# Substitutions in a minibinder against a Ruoffia lysin domain

The starting design is a helical minibinder of 89 residues, and its target is a bacteriophage lysin domain-containing protein from Ruoffia.

Target sequence: MASRTAVIQWYLDHEGKVTYAKSKEKRCGPDSYDSASAMFSALIAGRFLPYGSGLGSMSLLLQLDNVLLHEIKRNEIQAGDIFIAGFKRKHLSEHAYTGVALDFHNVIYCIEDADGIIRTTNHGWSSRSVKWYRLAEPIDTDFKPRKFISGKTVFVR

Starting design: MTKKEKKKLKKFLKEARKELKKAGKKEFKDKKIQKKFLDIQLENAKSNFDHFKELGGVEKHPGFLEQSVKESIDSKLKQFKAYLKEKKK

Predicted starting complex, target first:
């Protein structure tokens, strides 16, 4: 079952415990993440993406628009909604980042300036540079992976 | 699954196999380990295709799955190496 609470919980479990790194060697955990790899990790923990999806880039995350990510208005933000920030007009800048709403005013995200995961407010954020999304639940399906593949390391036996 | 969807799956898995095999050969010397990595990751790739198809994404975002394999090589290698360490315990 997909869970927005589990997406939030992934960030809370890692708050203050990881550093920020974009390098190929460090960005995919367990000690360091970049903004995108943290979001992919949280989405997998929330079962919005299957285990084994891998940890992509900000550009790959945006490609989930109109599939997993459904754009919402700023005044519709609820806990578990995600944002993508760093747009210049229609395109992501090289400083793009993402995170999850804890509530209408507060977010948690992995960011270079904080060297890890922190909470902050969305107060003063520009609607031109930030877009908000609600996560779609997966369509119920009868395919049955033999085992849940944990984010910690265990593959199907 | 429709005939059109089966064709897309086959094409995707062929491309994923190429990328995953190259990554496994570069990373591991042992051919049995290379094969295990490839088999696991192709099973994961098929699962990801099925999931993305159920979301309607295969039609809406052609190329997403292929790019996801390419961008996730390092995380897939890390996960597999951790899997190998767990099996030795």
């Amino acid at each position: 079952m997909a869970s927005r609470t589990a997406v939030i919980q992934w960030y809370l479990d890692h708050e203050g415990k990881v550093t920020y790194a974009k390098s190929k060697e460090k960005r995919c955990g367990p000690d360091s993440y970049d903004s995108a790899s943290a979001m992919f990790s949280a989405l997998i923990a929330g079962r919005f993406l299957p285990y084994g999806s891998g940890l992509g880039s900000m550009s790959l995350l945006l490609q989930l628009d109109n599939v997993l990510l459904h754009e919402i208005k700023r005044n519709e933000i609820q806990a578990g909604d995600i944002f993508i920030a760093g747009f210049k007009r229609k395109h992501l800048s090289e400083h793009a980042y993402t995170g999850v709403a804890l509530d209408f005013h507060n977010v948690i995200y992995c960011i270079e300036d904080a060297d890890g995961i922190i909470r902050t407010t969305n107060h003063g954020w520009s609607s031109r540079s930030v877009k908000w999304y609600r996560l779609a639940e997966p369509i119920d399906t009868d395919f049955k992976p033999r085992k849940f593949i944990s984010g910690k390391t265990v593959f199907v036996r | 699954m429709t005939k059109k969807e089966k064709k897309k799956l086959k094409k995707f898995l062929k491309e994923a196999r190429k990328e995953l095999k190259k990554a496994g050969k570069k990373e591991f010397k042992d051919k049995k380990i290379q094969k295990k990595f490839l088999d696991i990751q192709l099973e994961n790739a098929k699962s990801n295709f099925d999931h993305f198809k159920e979301l309607g994404g295969v039609e809406k975002h052609p190329g997403f799955l292929e790019q996801s394999v390419k961008e996730s090589i390092d995380s897939k290698l890390k996960q597999f190496k951790a899997y190998l360490k767990e099996k030795k315990k």

The structures described here are computed, and every effect on binding comes from calculation rather than experiment.

The binder meets a surface made mostly of loops. Its second helix lies against target P50, V67 and P138, and the following loop reaches target Q63 to V67. Its third helix covers target L60, runs along target G52 to S57 and extends to the loop around target C28. Many of the hydrogen bonds go to the target's backbone.

## E54K and Q79R

Relative to the starting design, is the E54K/Q79R mutant a tighter or a looser binder? Much tighter, the prediction says.

On the binder's third helix, Q79 only grazes target Y51 and G52. The longer arginine lies against Y51 and hydrogen-bonds to its backbone. Position 54, on the second helix, reverses charge but still only brushes target I139 and D140, while binder N44 gains contact with target G52. The arginine is the likelier contributor, though this pair cannot separate the two. Both substitutions carry forward.

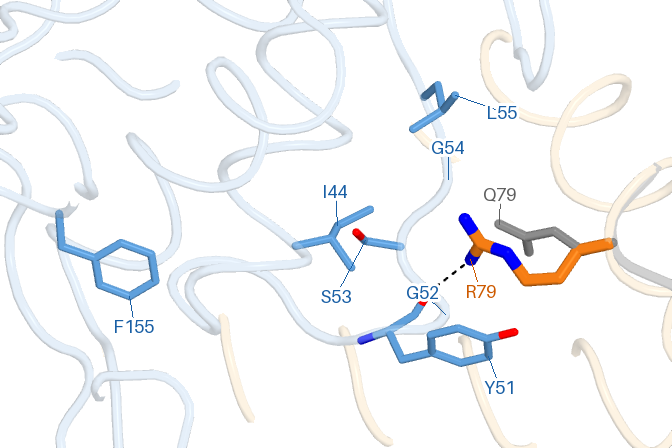
Q79R beside target Y51 and G52, with the old side chain gray, the new one orange and target residues blue. These views use one predicted model apiece and draw its polar contacts as dashes; the text follows the consensus of the predictions, so the two can differ.

## S47N and D50E

Does adding S47N and D50E compromise recognition of the target? No, predicted recognition improves.

Both sit on the binder's second helix. Residue 47 skims target P50 before and after, and residue 50 stays clear of the target, so their contacts do not explain the gain. Glutamate generally suits a helix better than aspartate, which may help. This mutant becomes the best design so far.

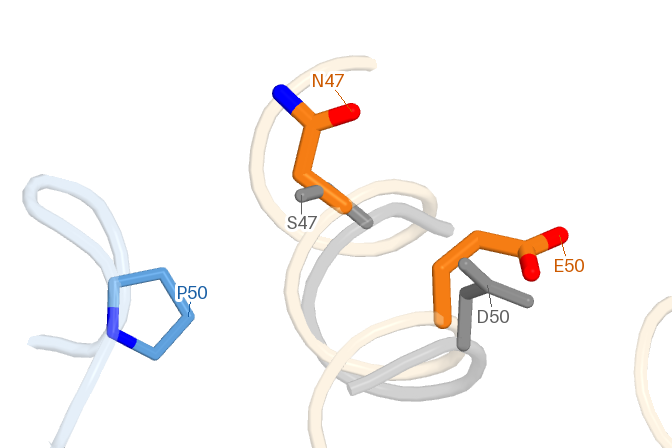
S47N and D50E, shown with target P50.

## M1H and R79L

Compared with the best design so far, does M1H with R79L improve binding? No, predicted binding declines.

The binder's first residue is off the interface in either form. Leucine at 79 cannot make arginine's hydrogen bond and scarcely reaches target Y51, which plausibly accounts for the decline. A backbone hydrogen bond that the best design so far makes between binder K54 and target I139 also disappears. Neither substitution is kept.

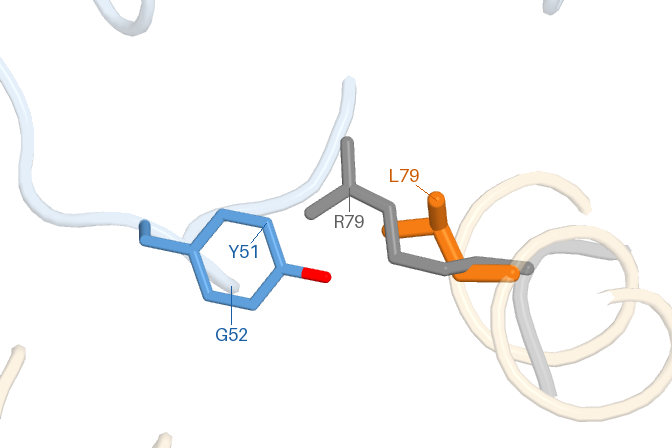
R79L near target Y51 and G52.

## H61E and E71R

How does the H61E/E71R mutant bind compared with the best design so far? It is expected to bind far more weakly.

H61, in the binder's loop, hydrogen-bonds to the backbone of target Q63. E71, on the third helix, bonds to both the side chain and backbone of target S57 and rests against target L60. The mutant cannot be placed reliably, so its contacts are unknown. Glutamate at 61 cannot donate a hydrogen bond, and arginine at 71 cannot accept one, so either could be responsible. Both are dropped.

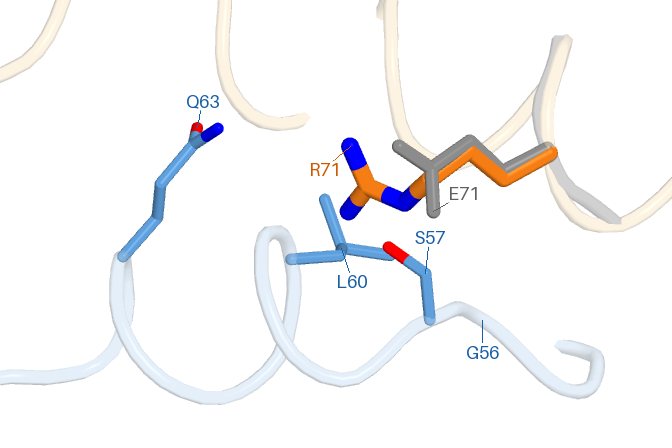
E71R laid onto the earlier design's pose, with target G56, S57, L60 and Q63.

## E71Q

Is the E71Q mutant a tighter or a looser binder than the best design so far? Far looser, by prediction.

Glutamine preserves the hydrogen bonds to target S57 and the contact with target L60. Elsewhere, binder Q67 gains a bond to target Q63, but binder N44, N48 and K54 lose contacts with target G52, S53 and I139, respectively. Since the local contacts survive, the negative charge itself may matter, as a carboxylate accepts hydrogen bonds more strongly than an amide. E71 stays.

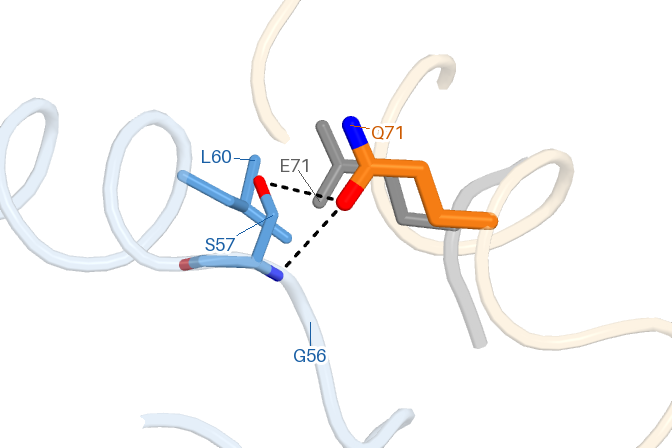
E71Q beside target G56, S57 and L60.

## L55R and E71G

Do L55R and E71G compromise recognition? Yes, severely in the prediction.

Binder L55, on the second helix, nestles against target V67 and P138, a nonpolar spot ill suited to a charge. Glycine at 71 removes the side chain that bonds to target S57 and tends to weaken a helix. No dependable pose emerges. Since even E71Q fares badly, the glycine could suffice, leaving the cost of L55R uncertain. The pair is discarded.

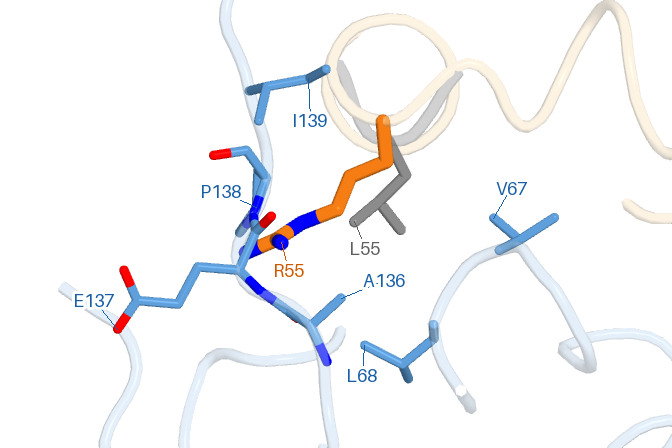
L55R laid onto the earlier design's pose, with target V67, L68 and P138.

## H51F

Does H51F improve binding over the best design so far? No, predicted binding is about on a par.

On the binder's second helix, H51 hydrogen-bonds to the backbone of target F48 and touches target L49 and P50. Phenylalanine gives up the bond but spreads across target F48, L49, P50 and T141. The broader packing seems to offset the lost bond. The link from binder K54 to target I139 also goes, with no evident net cost. The design retains H51.

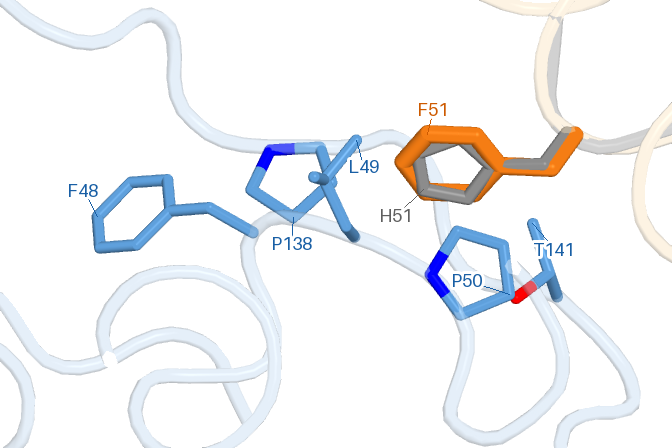
H51F with target F48, L49, P50 and T141, the old binder laid onto the new pose.

## S72I

How does the S72I mutant compare with the best design so far? Its predicted binding is much weaker.

Binder S72, on the third helix, sits against target G54. Glycine has no side chain and lets a helix approach closely, so a bulky, branched isoleucine probably does not fit. The mutant's position on the target is too uncertain to confirm a clash. Serine remains.

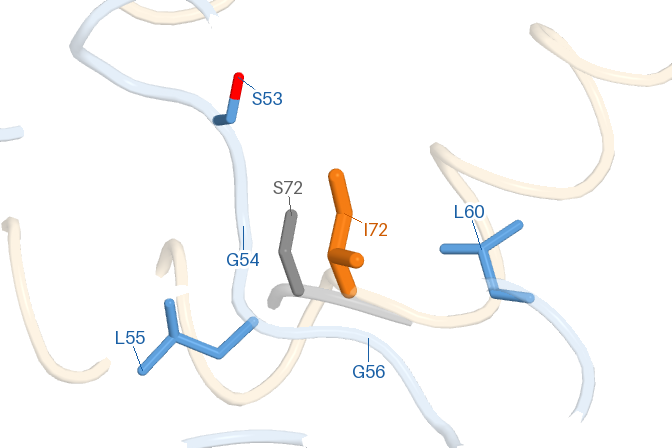
S72I next to target S53, G54 and L55.

## K53P

Does K53P make a tighter or a looser binder? A far looser one, as modelled.

Binder K53 has no lasting contact with the target, yet the proline mutant has no trustworthy pose. Proline lacks the backbone NH that a helix needs, so it likely distorts the second helix between F52 and L55, both of which touch the target. The substitution is rejected.

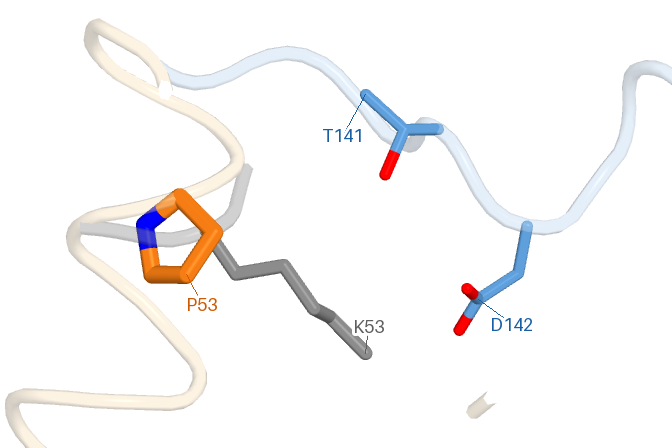
K53P laid onto the earlier design's pose, with target T141 and D142.

## R79L

Does R79L by itself compromise recognition? Yes, predicted recognition suffers greatly.

Leucine loses both the hydrogen bond and the packing with target Y51, and a new bond from binder N48 to target S53 does not compensate. This isolates the value of arginine over leucine at 79, although the contacts do not clearly explain why the decline was milder alongside M1H. R79 is retained.

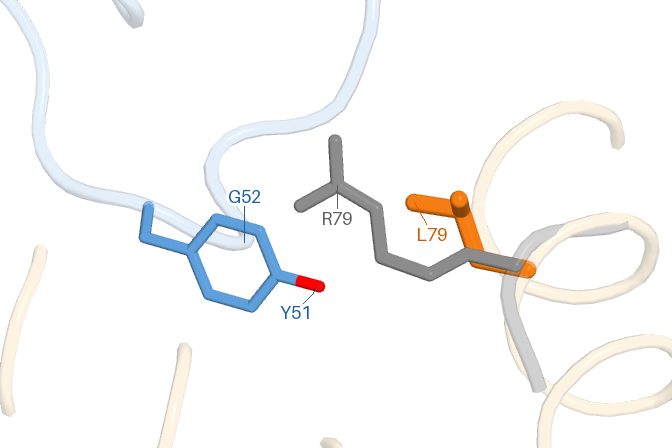
R79L with target Y51 and G52.

## F52V

Does F52V improve on the best design so far? No, computed binding falls steeply.

From the binder's second helix, F52 leans on target V67. Valine is also hydrophobic but no longer makes that contact, suggesting that reach matters here. Binder Q67 gains a bond to target Q63, while binder K54 loses its bond to target I139. Phenylalanine stays.

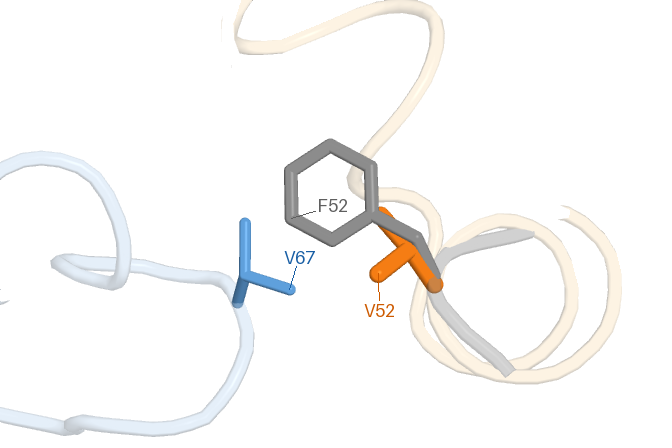
F52V near target V67, the old binder laid onto the new pose.

## K76P and R79K

How does the K76P/R79K mutant bind beside the best design so far? Far more weakly, according to the calculation.

Binder K76 hydrogen-bonds to the backbone of target G52, next to where R79 holds target Y51. Proline removes that donor and probably bends the third helix, while lysine at 79 keeps the charge with a shorter reach. With no credible pose and both changes made together, lysine's own effect remains unknown. Neither carries forward.

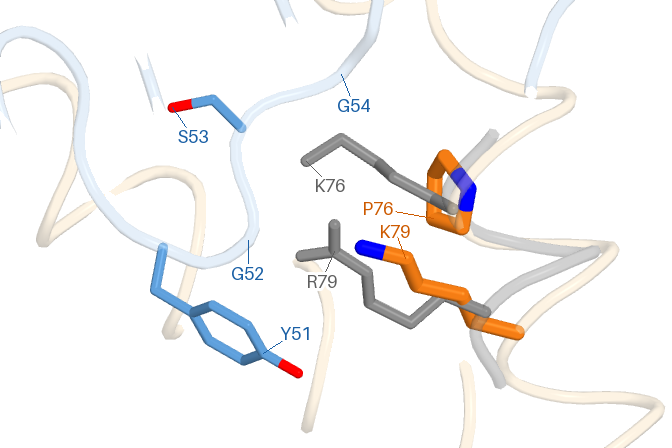
K76P and R79K with target Y51, G52 and S53.

## K53E and F64L

Is the K53E/F64L mutant tighter or looser than the best design so far? It is predicted to be far looser.

Binder F64, early in the third helix, covers target L60, Q63 and L64, and a smaller leucine may fill this largely hydrophobic patch poorly. Binder K53 lies off the interface, making F64L the likelier cause, but the charge reversal cannot be excluded, and the mutant has no reliable placement to inspect. Both are set aside.

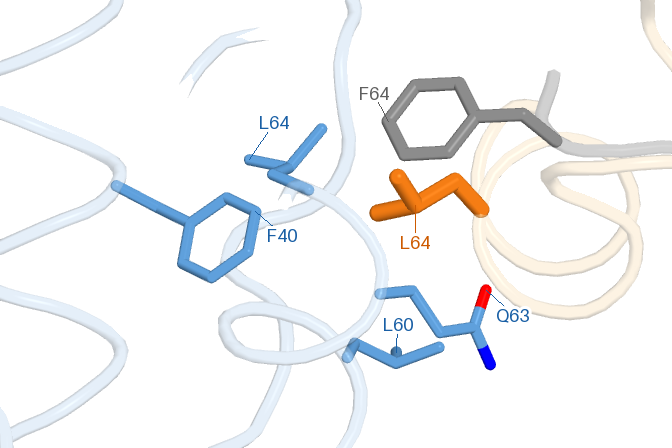
F64L beside target L60, Q63 and L64.

## K78E

Does K78E compromise recognition? Yes, the predicted loss is large.

On the binder's third helix, K78 donates hydrogen bonds to the backbone of target E25 and G29. Glutamate cannot donate to those carbonyls and loses touch with the target. The pose shifts, and binder N48, H51 and K54 shed contacts too, suggesting that the lysine helps position the whole binder. K78 is kept.

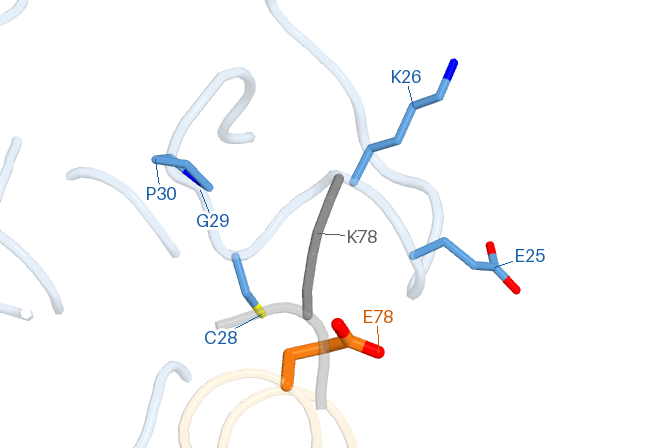
K78E near target E25, C28 and G29.

## K54V and R79M

Do K54V and R79M together improve binding? No, predicted binding drops sharply.

In the best design so far, binder K54 lies against target P138 and I139 and shares a backbone bond with the latter, whereas valine only grazes I139. Methionine at 79 has no donor group and hardly meets target Y51. That resembles R79L, so K54V need not be to blame. The pair is dropped.

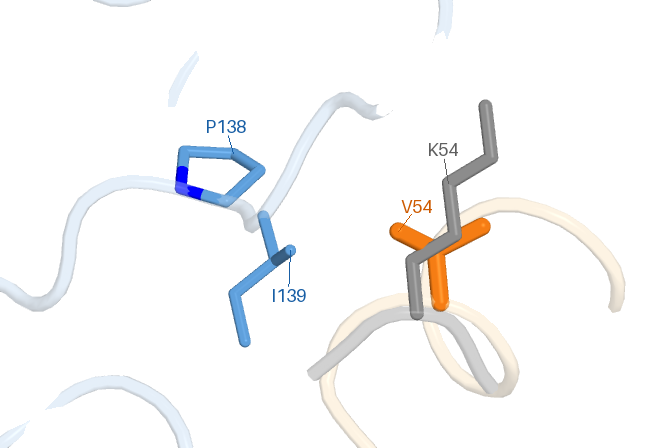
K54V beside target P138 and I139.

## E5D and R79Q

How does the E5D/R79Q mutant fare against the best design so far? It is computed to bind much more weakly.

Position 5, on the binder's first helix, stays away from the target. Returning 79 to glutamine loses the hold on target Y51, and binder K54 loses its bond to target I139. Glutamine can donate hydrogen bonds, so arginine's length or charge probably matters too, although E5D is not tested separately. Neither is adopted.

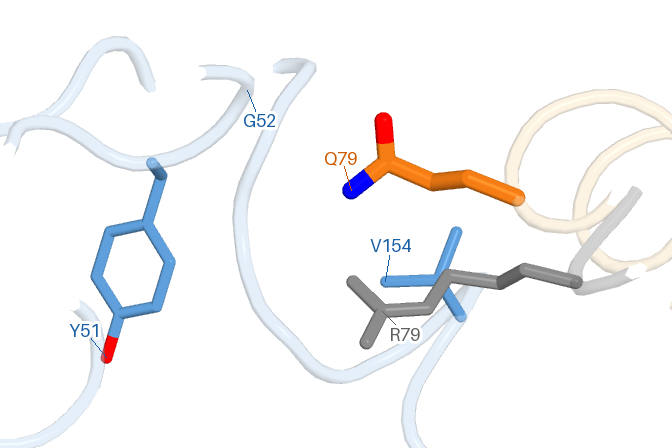
R79Q near target Y51 and G52.

## H61R

Is the H61R mutant a tighter or a looser binder than the best design so far? Much tighter, in the prediction.

Here histidine in the binder's loop bonds only to the backbone of target Q63. Arginine bonds to the backbones of both Q63 and D65 and lies against Q63, probably because its long side chain and branched tip can span neighboring carbonyls. Binder L55 also gains target L68, and binder K76 gains a bond to the backbone of target S53. The link from binder K54 to target I139 is lost, so it appears dispensable. H61R is kept.

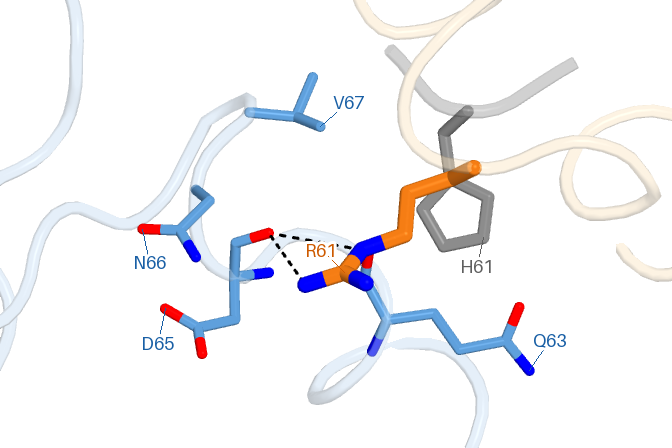
H61R with target Q63, D65, N66 and V67.

## What the predictions favor

The best design overall combines S47N, D50E, E54K, H61R and Q79R. It has a confidently modelled interface and is predicted to bind far better than the starting design.

Final design: MTKKEKKKLKKFLKEARKELKKAGKKEFKDKKIQKKFLDIQLENAKNNFEHFKKLGGVEKRPGFLEQSVKESIDSKLKRFKAYLKEKKK

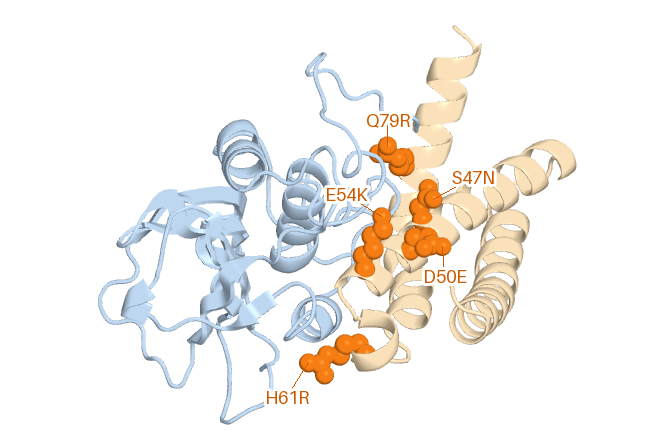
The final complex, with the target pale blue, the binder pale orange and side chains that differ from the start as orange spheres.

Against this target, the predictions favor long, positively charged donors that reach its loops: binder R61 at target Q63 and D65, K78 at target E25 and G29, and R79 at target Y51. Binder K76 plays a similar role at target G52 and S53, though it is never changed alone. Facing target S57, they favor a negative glutamate at binder position 71.

They also favor a large hydrophobic side chain at binder position 52 against target V67, and a small one such as serine at 72 against target G54. Binder L55 and F64 cover nonpolar patches and are sensible to retain, although the evidence comes only from paired substitutions. Position 51 accepts histidine or phenylalanine.

The changes to avoid are proline within the contacting helices, bulk at 72, a smaller side chain at 52, loss of charge at 71, an acid at 78 and an uncharged residue at 79.